# Substitutions in a nanobody modelled against a Sphingobacteriaceae nucleotidyltransferase domain-containing protein

Target sequence: MNEQNDQRYVDIIKSIVLKQVPLDSYTVFLFGSRAVGNAHPMSDIDIGFMGTAALPVGVKARIEEEIDESVVPFHVDLVDFYQVTEAFKEEALKKTVIWNLPKSLLQNG

Starting nanobody sequence: QVQLVESGGGLVQVGGSLRLSCVVSGSISVKYSMGWYRQAPGKRREMVADISKDGSINYAGSVKGRFTISRDNAKKTSYLQMNNVKPEDTGVYYCRLDLQLWYWGQGTQVTVSS

The predicted pose of the binder on its target:
């Protein structure tokens, strides 16, 4: 699988995720090997969510179902950072790629 | 996109002074915490100084009395004034922003020489 096809799959996943998540409440981001830049084409993709509360009931399940029914061939991990340990955050957040940042944190121009 | 850029690192003699700056780019509409961390070769990244979003300041014991953290909210800049530096202060210094998520700068090298 070449890098162009791999990015196409990542784009499909991003579209699925951002459709299901309350974007005005959650930062959505890539972390792990793909954010660091040392991923192989078949590496898992690690997607994090951070808000002031845990993701609403059903959001992760709907994302997982839609990805499972898609053409995406590799594993996708969905991690709600509201519930993770401080030690996990310290390592995971050293390098991220932001997919969504809530508008309320930004100044409208 | 929120980005952090550190500057001001370099070579400094034992007992000398150096001032680090960290500029936040992007339009942020809420209060946020900023801090300075450092990492020596083979060690974990450790907290040096922090300004909480409410203005409270904390220092690591190893730098208390020698380093001063400050911020200029209008310029979106944090400063770390390093005085009376020691060989143990050598390392890469990182700025961290806490805005719902943790954001890191690229780091700036500080080398303390005799």
């Amino acid at each position: 699988m070449n890098e162009q096809n791999d990015q196409r799959y990542v784009d499909i996943i991003k579209s699925i995720v951002l459709k299901q998540v309350p974007l005005d409440s959650y930062t959505v981001f890539l972390f792990g090997s793909r954010a660091v830049g040392n991923a192989h084409p078949m590496s898992d993709i690690d997607i994090g969510f951070m808000g002031t509360a845990a993701l609403p009931v059903g959001v992760k399940a709907r994302i997982e179902e839609e990805i499972d029914e898609s053409v995406v061939p590799f594993h996708v991990d969905l991690v709600d950072f509201y519930q993770v340990t401080e030690a996990f955050k310290e390592e995971a957040l050293k390098k991220t790629v932001i997919w969504n940042l809530p508008k309320s944190l930004l100044q409208n121009g | 996109q929120v980005q952090l850029v550190e500057s001001g690192g370099g070579l400094v003699q034992v007992g000398g002074s150096l001032r680090l700056s960290c500029v936040v780019s992007g339009s942020i509409s809420v209060k946020y915490s900023m801090g300075w961390y450092r990492q020596a070769p083979g060690k974990r990244r450790e907290m040096v100084a922090d300004i909480s979003k409410d203005g409270s300041i904390n220092y690591a014991g190893s730098v208390k009395g020698r380093f001063t953290i400050s911020r200029d909210n209008a310029k979106k800049t944090s400063y770390l004034q390093m005085n009376n530096v020691k060989p143990e202060d050598t390392g890469v210094y990182y700025c961290r922003l806490d805005l719902q998520l943790w954001y890191w700068g690229q780091g700036t090298q500080v080398t303390v020489s005799s």

The target was a nucleotidyltransferase domain-containing protein from Sphingobacteriaceae, possibly a single domain of it, and the binder was a nanobody (VHH). Residues were numbered sequentially along each chain, not by an antibody scheme. All structures and binding effects described here were predicted by computation, and none was measured.

The site comprised a largely nonpolar strand surface (Thr27, Phe29, Met50, Ile98), a helical flank (Glu86, Glu90, Leu93, Lys94) and loops that included Leu105 to Gln107. In the starting design, the binder's CDR3 covered the strands: Gln100 hydrogen-bonded to target Thr27, Leu101 lay against target Phe29, Met50 and Leu93, and Tyr103 rested on target Ile98. Binder Trp102 and the framework residues Arg44 and Trp104 met the helical flank, while CDR1 paired with the backbone of target Leu105 and Gln107. Each mutant was made from the running best and compared with it, and all substitutions were in the binder.

1. Ser27→Asn, in CDR1, improved predicted binding and was carried forward. Both residues made the same backbone-to-backbone hydrogen bond with target Gln107. Asparagine kept the position small and polar, but the contacts did not explain the gain.

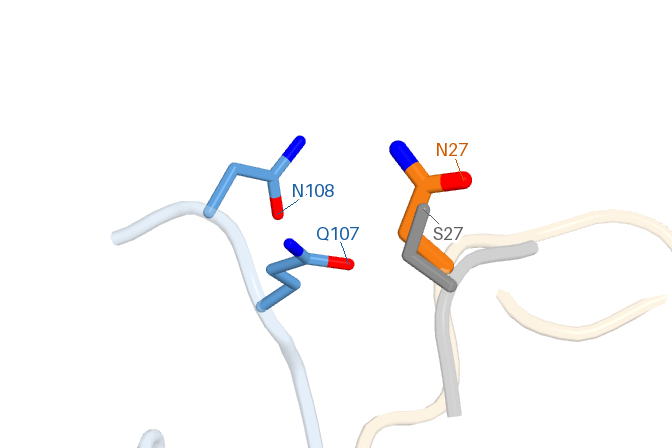
Ser27→Asn beside target Gln107 and Asn108, with the old side chain in gray, the new one in orange and target residues in blue. Here and below, any dashes link polar atoms that lie close in one sampled model; the text follows the consensus of the predictions, so the two can differ.

2. Leu101→Ile, in CDR3, left predicted binding essentially unchanged, and the running best kept leucine. Isoleucine preserved the packing against target Phe29, Met50 and Leu93 and also reached target Thr27. Elsewhere, the salt bridge between binder Arg44 and target Glu90 was lost, which may have offset any benefit.

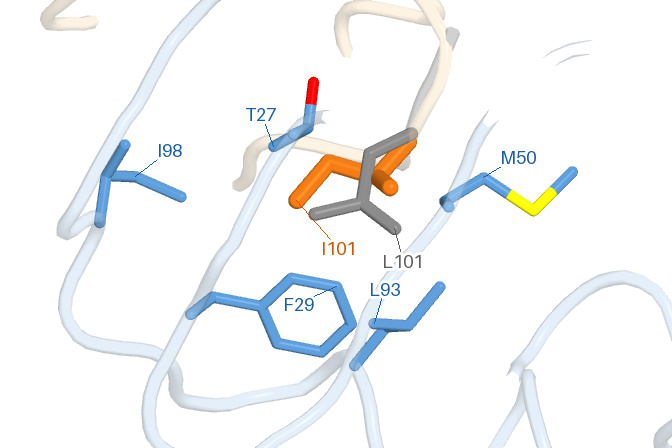
Leu101→Ile among target Thr27, Phe29, Met50, Leu93 and Ile98.

3. Asn27→Ile produced a large predicted loss. Asparagine had paired through its backbone with target Gln107, whereas the mutant could not be placed reliably on the target. Isoleucine has the same backbone groups, so its nonpolar, β-branched side chain probably disfavored the loop shape needed for that pairing.

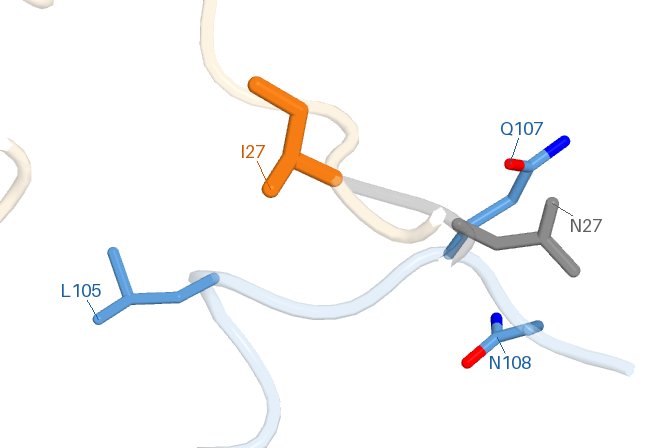
Asn27→Ile with target Leu105, Gln107 and Asn108.

4. With Gln100→Gly, in CDR3, the modelled interface deteriorated sharply. Glutamine had hydrogen-bonded to the side chain and backbone of target Thr27 and lain against target Met50 and Leu105. No dependable binding mode emerged for glycine, plausibly because it removed these side-chain contacts and made the loop more flexible.

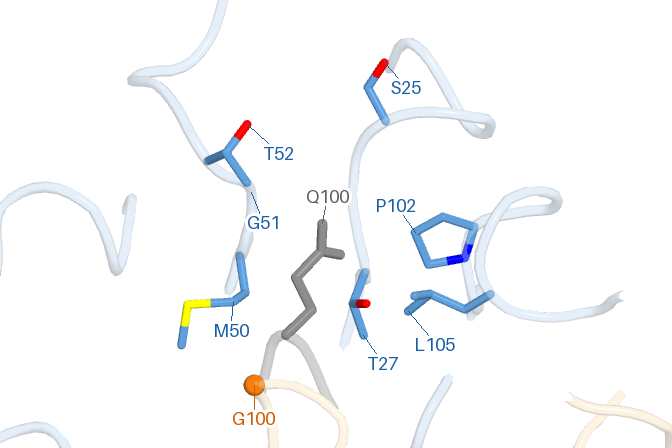
Gln100→Gly near target Ser25, Thr27, Met50 and Leu105.

5. Leu101→Tyr underperformed the running best in silico by a wide margin. Leucine had occupied the nonpolar patch of target Phe29, Met50 and Leu93, but the tyrosine mutant had no well-defined position on the target. A rigid ring with a polar hydroxyl was probably too bulky for this space.

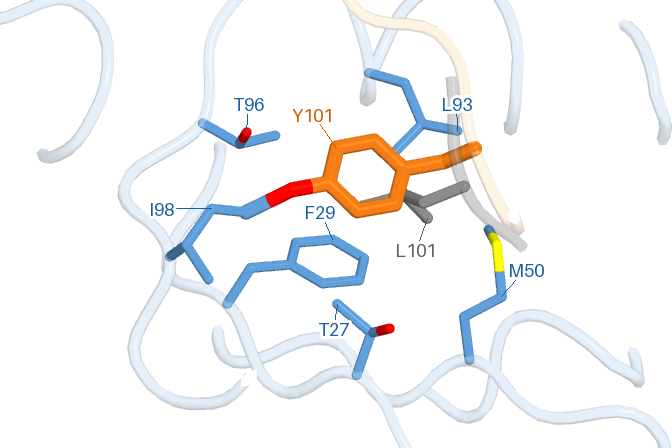
Leu101→Tyr with target Phe29, Met50, Leu93 and Thr96.

6. The predicted effect of Tyr32→Leu, in CDR1, was positive, and this mutant became the running best. Tyrosine had made no persistent contact, and leucine only grazed target Leu105. New hydrogen bonds joined binder Asn27 and Lys76 to target Gln107, and the backbone of binder Leu99 to target Thr27. Meanwhile, binder Ser29 gave up its side-chain bonds to the backbone of target Ser104 and Leu105. The benefit therefore seemed mostly indirect, with the smaller residue perhaps letting the loops settle differently.

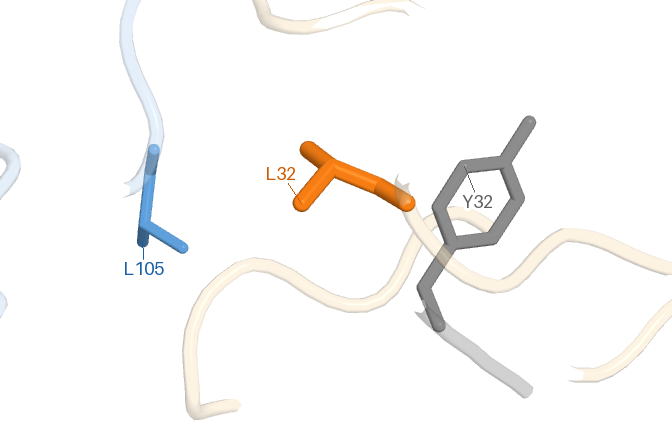
Tyr32→Leu beside target Leu105.

7. Leu99→Asn, in CDR3, reduced predicted binding. Leucine had touched target Leu101 and bonded through its backbone to target Thr27. Asparagine instead lay against target Leu105 and hydrogen-bonded to its backbone, while binder Gln100 lost its bonds to target Thr27. The new polar contact apparently did not repay the loss of anchoring on the strand.

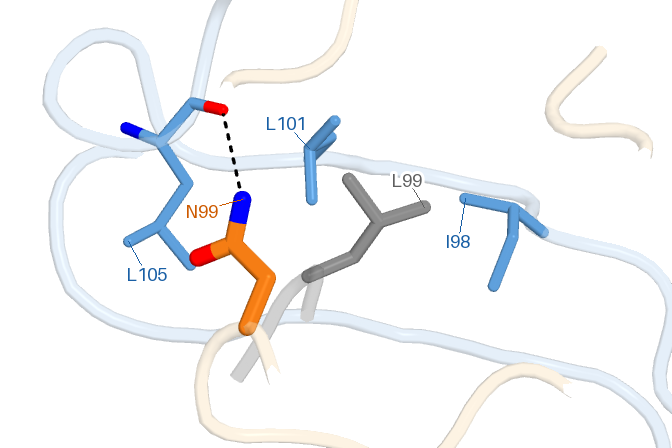
Leu99→Asn with target Ile98, Leu101 and Leu105.

8. For Leu99→Pro, the predicted effect was strongly negative. The mutant gave no trustworthy model of the complex. Proline lacks an amide hydrogen and restricts the backbone, which may have disturbed the backbone bond to target Thr27. It also lacks the reach that had brought leucine against target Leu101.

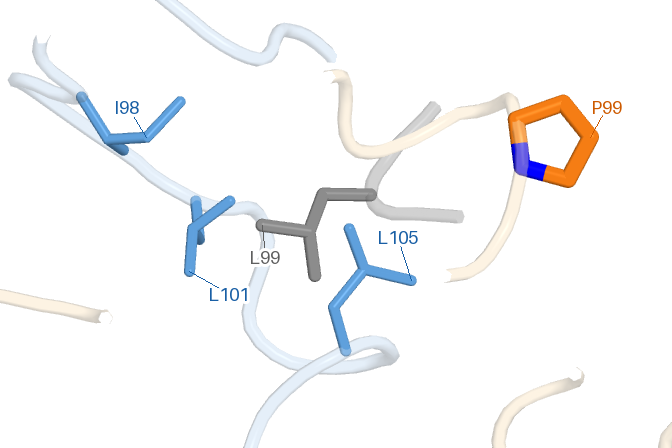
Leu99→Pro, laid onto the earlier design's pose, with target Ile98, Leu101 and Leu105.

9. Ile28→Ala, in CDR1, greatly reduced predicted binding. Isoleucine had only brushed target Leu101, Leu105, Leu106 and Gln107, yet with alanine the binder's placement became uncertain. Such light contacts hardly explained the loss, so the larger side chain may also have supported the shape of CDR1.

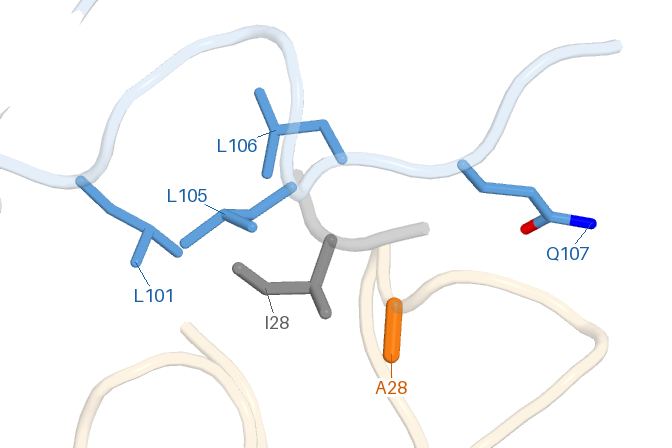
Ile28→Ala near target Leu101, Leu105, Leu106 and Gln107.

10. Leu101→Ile, now made in the design carrying Leu32, outperformed the running best in silico and was retained. Both isomers contacted target Thr27, Phe29, Met50 and Leu93. Binder Leu99 gained packing against target Ile98, and binder Gln100 lost its bond to the backbone of target Thr27. The same substitution had been neutral in mutant 2, which suggested that its value depended on the rearrangement that accompanied Tyr32→Leu.

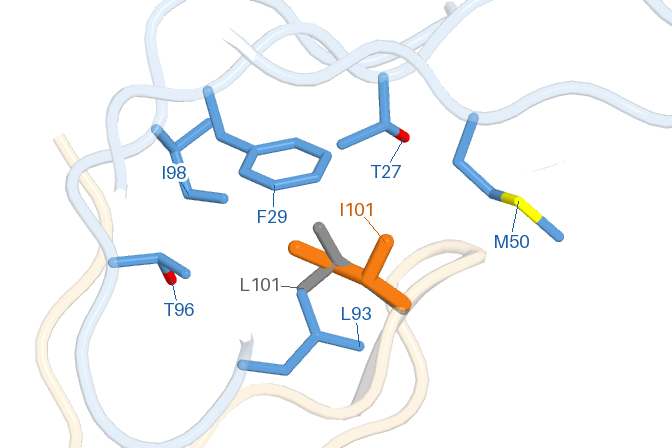
Leu101→Ile against target Thr27, Phe29, Met50 and Leu93.

11. Tyr103→Ser, in CDR3, brought a large predicted loss. Tyrosine had covered target Ile98, whereas serine made no lasting contact. Binder Leu99 also left target Ile98, although binder Ile101 now reached it. A small polar residue seemed unable to replace the broad ring over this hydrophobic side chain.

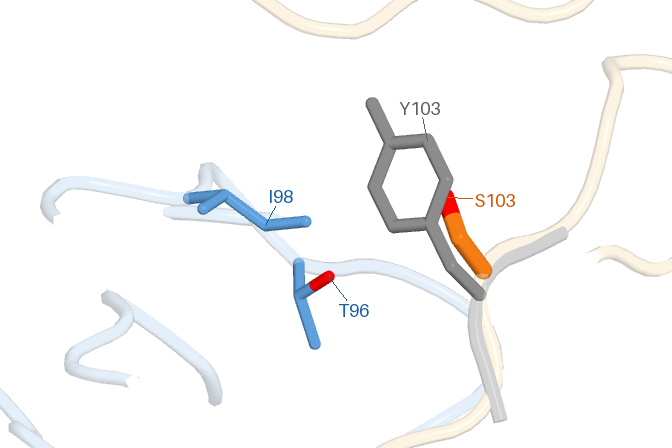
Tyr103→Ser with target Thr96 and Ile98.

12. Asn27→Ile, repeated in the design carrying Leu32 and Ile101, again had a strongly negative predicted effect. Asparagine had hydrogen-bonded to target Gln107 and packed against it, while isoleucine merely skimmed target Leu105 to Gln107. Binder Ser29 lost its backbone pairing with target Leu105, binder Lys76 its bond to target Gln107, and binder Arg44 its salt bridge. New nonpolar contacts with target Leu105 and Leu106 evidently did not compensate.

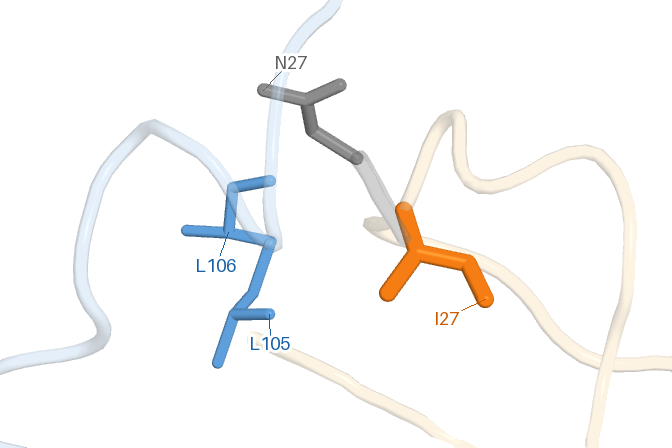
Asn27→Ile with target Leu105 and Leu106, the old binder laid onto the new pose.

13. Leu99→Val markedly underperformed in silico. Leucine had spanned target Ile98 and Leu101 while its backbone bonded to target Thr27, but no reliable complex was found for valine. Hydrophobicity alone thus appeared insufficient, since valine is also nonpolar but is shorter and branches closer to the backbone.

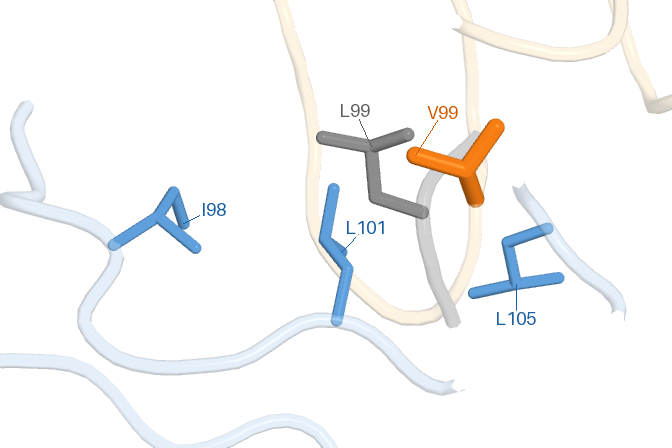
Leu99→Val beside target Ile98, Leu101 and Leu105.

14. After Gln100→Tyr, predicted binding was much reduced. In the running best, glutamine hydrogen-bonded to target Thr27 and the backbone of target Ser25, and touched target Pro102. Tyrosine exchanged these contacts for packing against target Met50, Gly51, Thr52 and Leu105. Together with the glycine result, this suggested that the position needed glutamine's hydrogen bonds more than added surface.

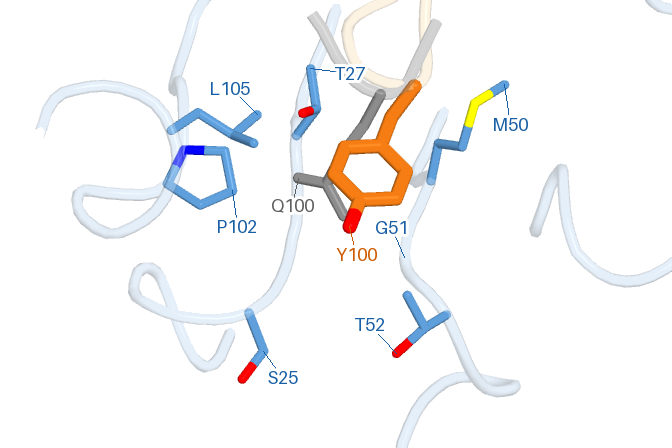
Gln100→Tyr among target Ser25, Thr27, Met50, Gly51, Thr52, Pro102 and Leu105.

15. Ile101→Phe caused the modelled interface to deteriorate severely. Isoleucine had fitted against target Thr27, Phe29, Met50 and Leu93, whereas the mutant could not be positioned with confidence. Because phenylalanine has no hydroxyl, the ring itself became the likelier cause of the earlier loss with tyrosine.

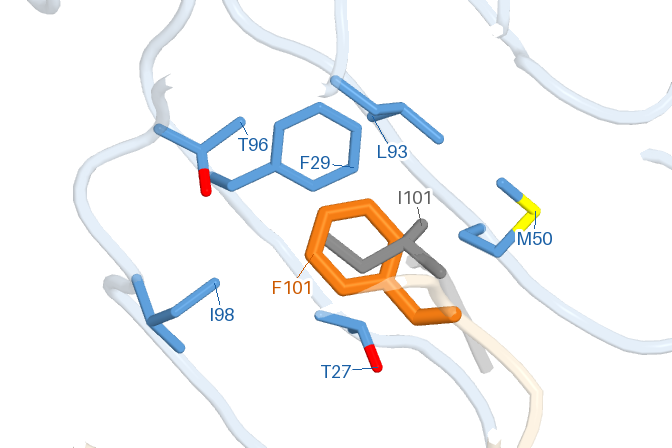
Ile101→Phe with target Thr27, Phe29, Met50 and Leu93.

16. Ile101→Met gave a large predicted loss. Methionine kept all of isoleucine's partners and extended to target Thr96, while binder Gln100 lost contact with target Pro102. These changes did not account for the size of the effect. A compact, branched side chain may have suited the patch better than a long, flexible one.

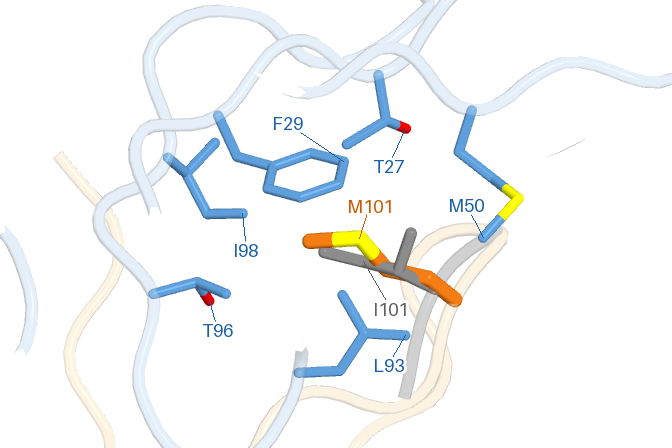
Ile101→Met with target Thr27, Phe29, Met50, Leu93 and Thr96.

17. The predicted effect of Leu99→Asp was strongly negative. Leucine's contacts with target Thr27, Ile98 and Leu101 disappeared, aspartate found no stable partner, and the binder adopted a different pose. Burying a charge beside nonpolar side chains is costly, which probably added to the loss of leucine's shape.

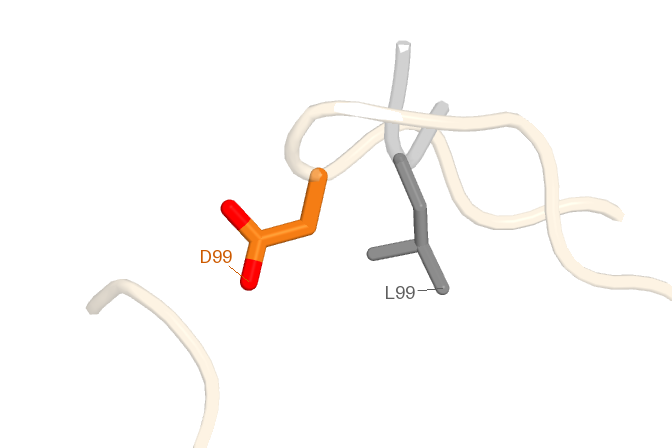
Leu99→Asp, with the old binder laid onto the mutant's pose.

18. Ile28→Gln substantially underperformed in silico. Glutamine kept faint contact with target Leu105 to Gln107 but no longer reached target Leu101. Neighboring binder Asn27 lost its side-chain bond and packing with target Gln107, and the salt bridge of binder Arg44 was also lost. As with alanine, the result was consistent with a bulky nonpolar residue holding CDR1 in shape.

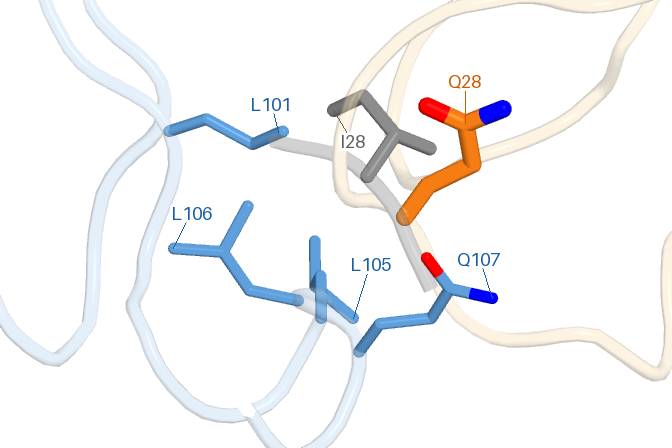
Ile28→Gln near target Leu101, Leu105, Leu106 and Gln107.

19. With Leu32→Phe, predicted binding was sharply reduced. In the running best, leucine rested against target Leu105, whereas phenylalanine made no consistent contact. Binder Leu99 shifted from target Ile98 to target Leu105 and lost its backbone bond to target Thr27. That bond had appeared when tyrosine was replaced, suggesting that an aromatic ring at position 32 interfered with the seating of CDR3.

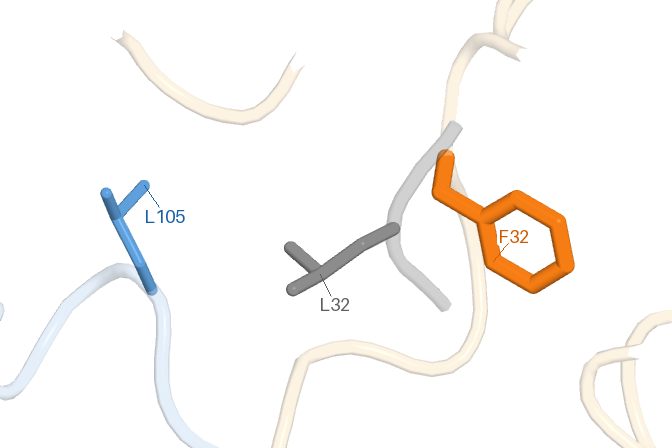
Leu32→Phe beside target Leu105.

The best design overall was mutant 10, which carried Ser27→Asn/Tyr32→Leu/Leu101→Ile. It far outperformed the starting design in silico, and its interface was predicted with confidence.

Final nanobody sequence: QVQLVESGGGLVQVGGSLRLSCVVSGNISVKLSMGWYRQAPGKRREMVADISKDGSINYAGSVKGRFTISRDNAKKTSYLQMNNVKPEDTGVYYCRLDLQIWYWGQGTQVTVSS

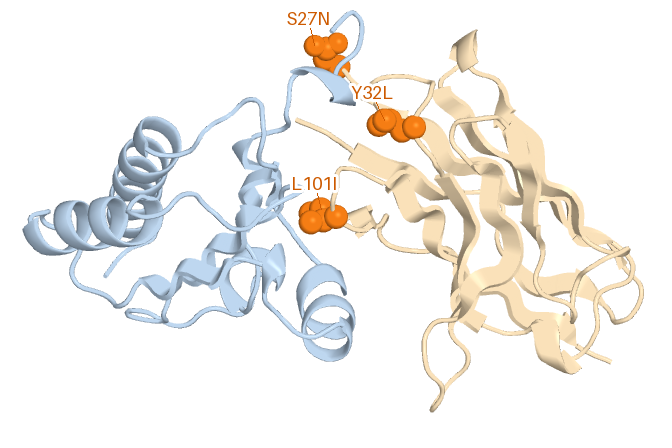
The final complex, with the target in pale blue, the binder in pale orange and the side chains that differ from the start as orange spheres.

On the target's strand surface, the predictions favored a closely fitted CDR3. Binder position 99 was best served by leucine, long enough to reach target Ile98 and Leu101 while its backbone bonded to target Thr27. Position 100 favored glutamine, for hydrogen bonds to target Ser25 and Thr27. Position 101 favored a branched aliphatic residue against target Phe29, Met50 and Leu93, with isoleucine preferred once binder Leu32 was present. At position 103, tyrosine supplied cover for target Ile98.

Along target Leu105 to Gln107, the predictions favored backbone pairing through binder Asn27 and Ser29, supported by a small polar side chain at position 27, isoleucine at 28 and leucine at 32, with binder Lys76 also bonding to target Gln107. On the helical flank, binder Arg44 formed a salt bridge with target Glu90, and binder Trp102 and Trp104 covered target Glu90, Leu93 and Lys94, although no substitution tested these positions. The predictions argued against aromatic rings at binder positions 32, 100 and 101, methionine at 101, isoleucine at 27, shorter or polar replacements at 28 and 99, and truncation at 100 or 103.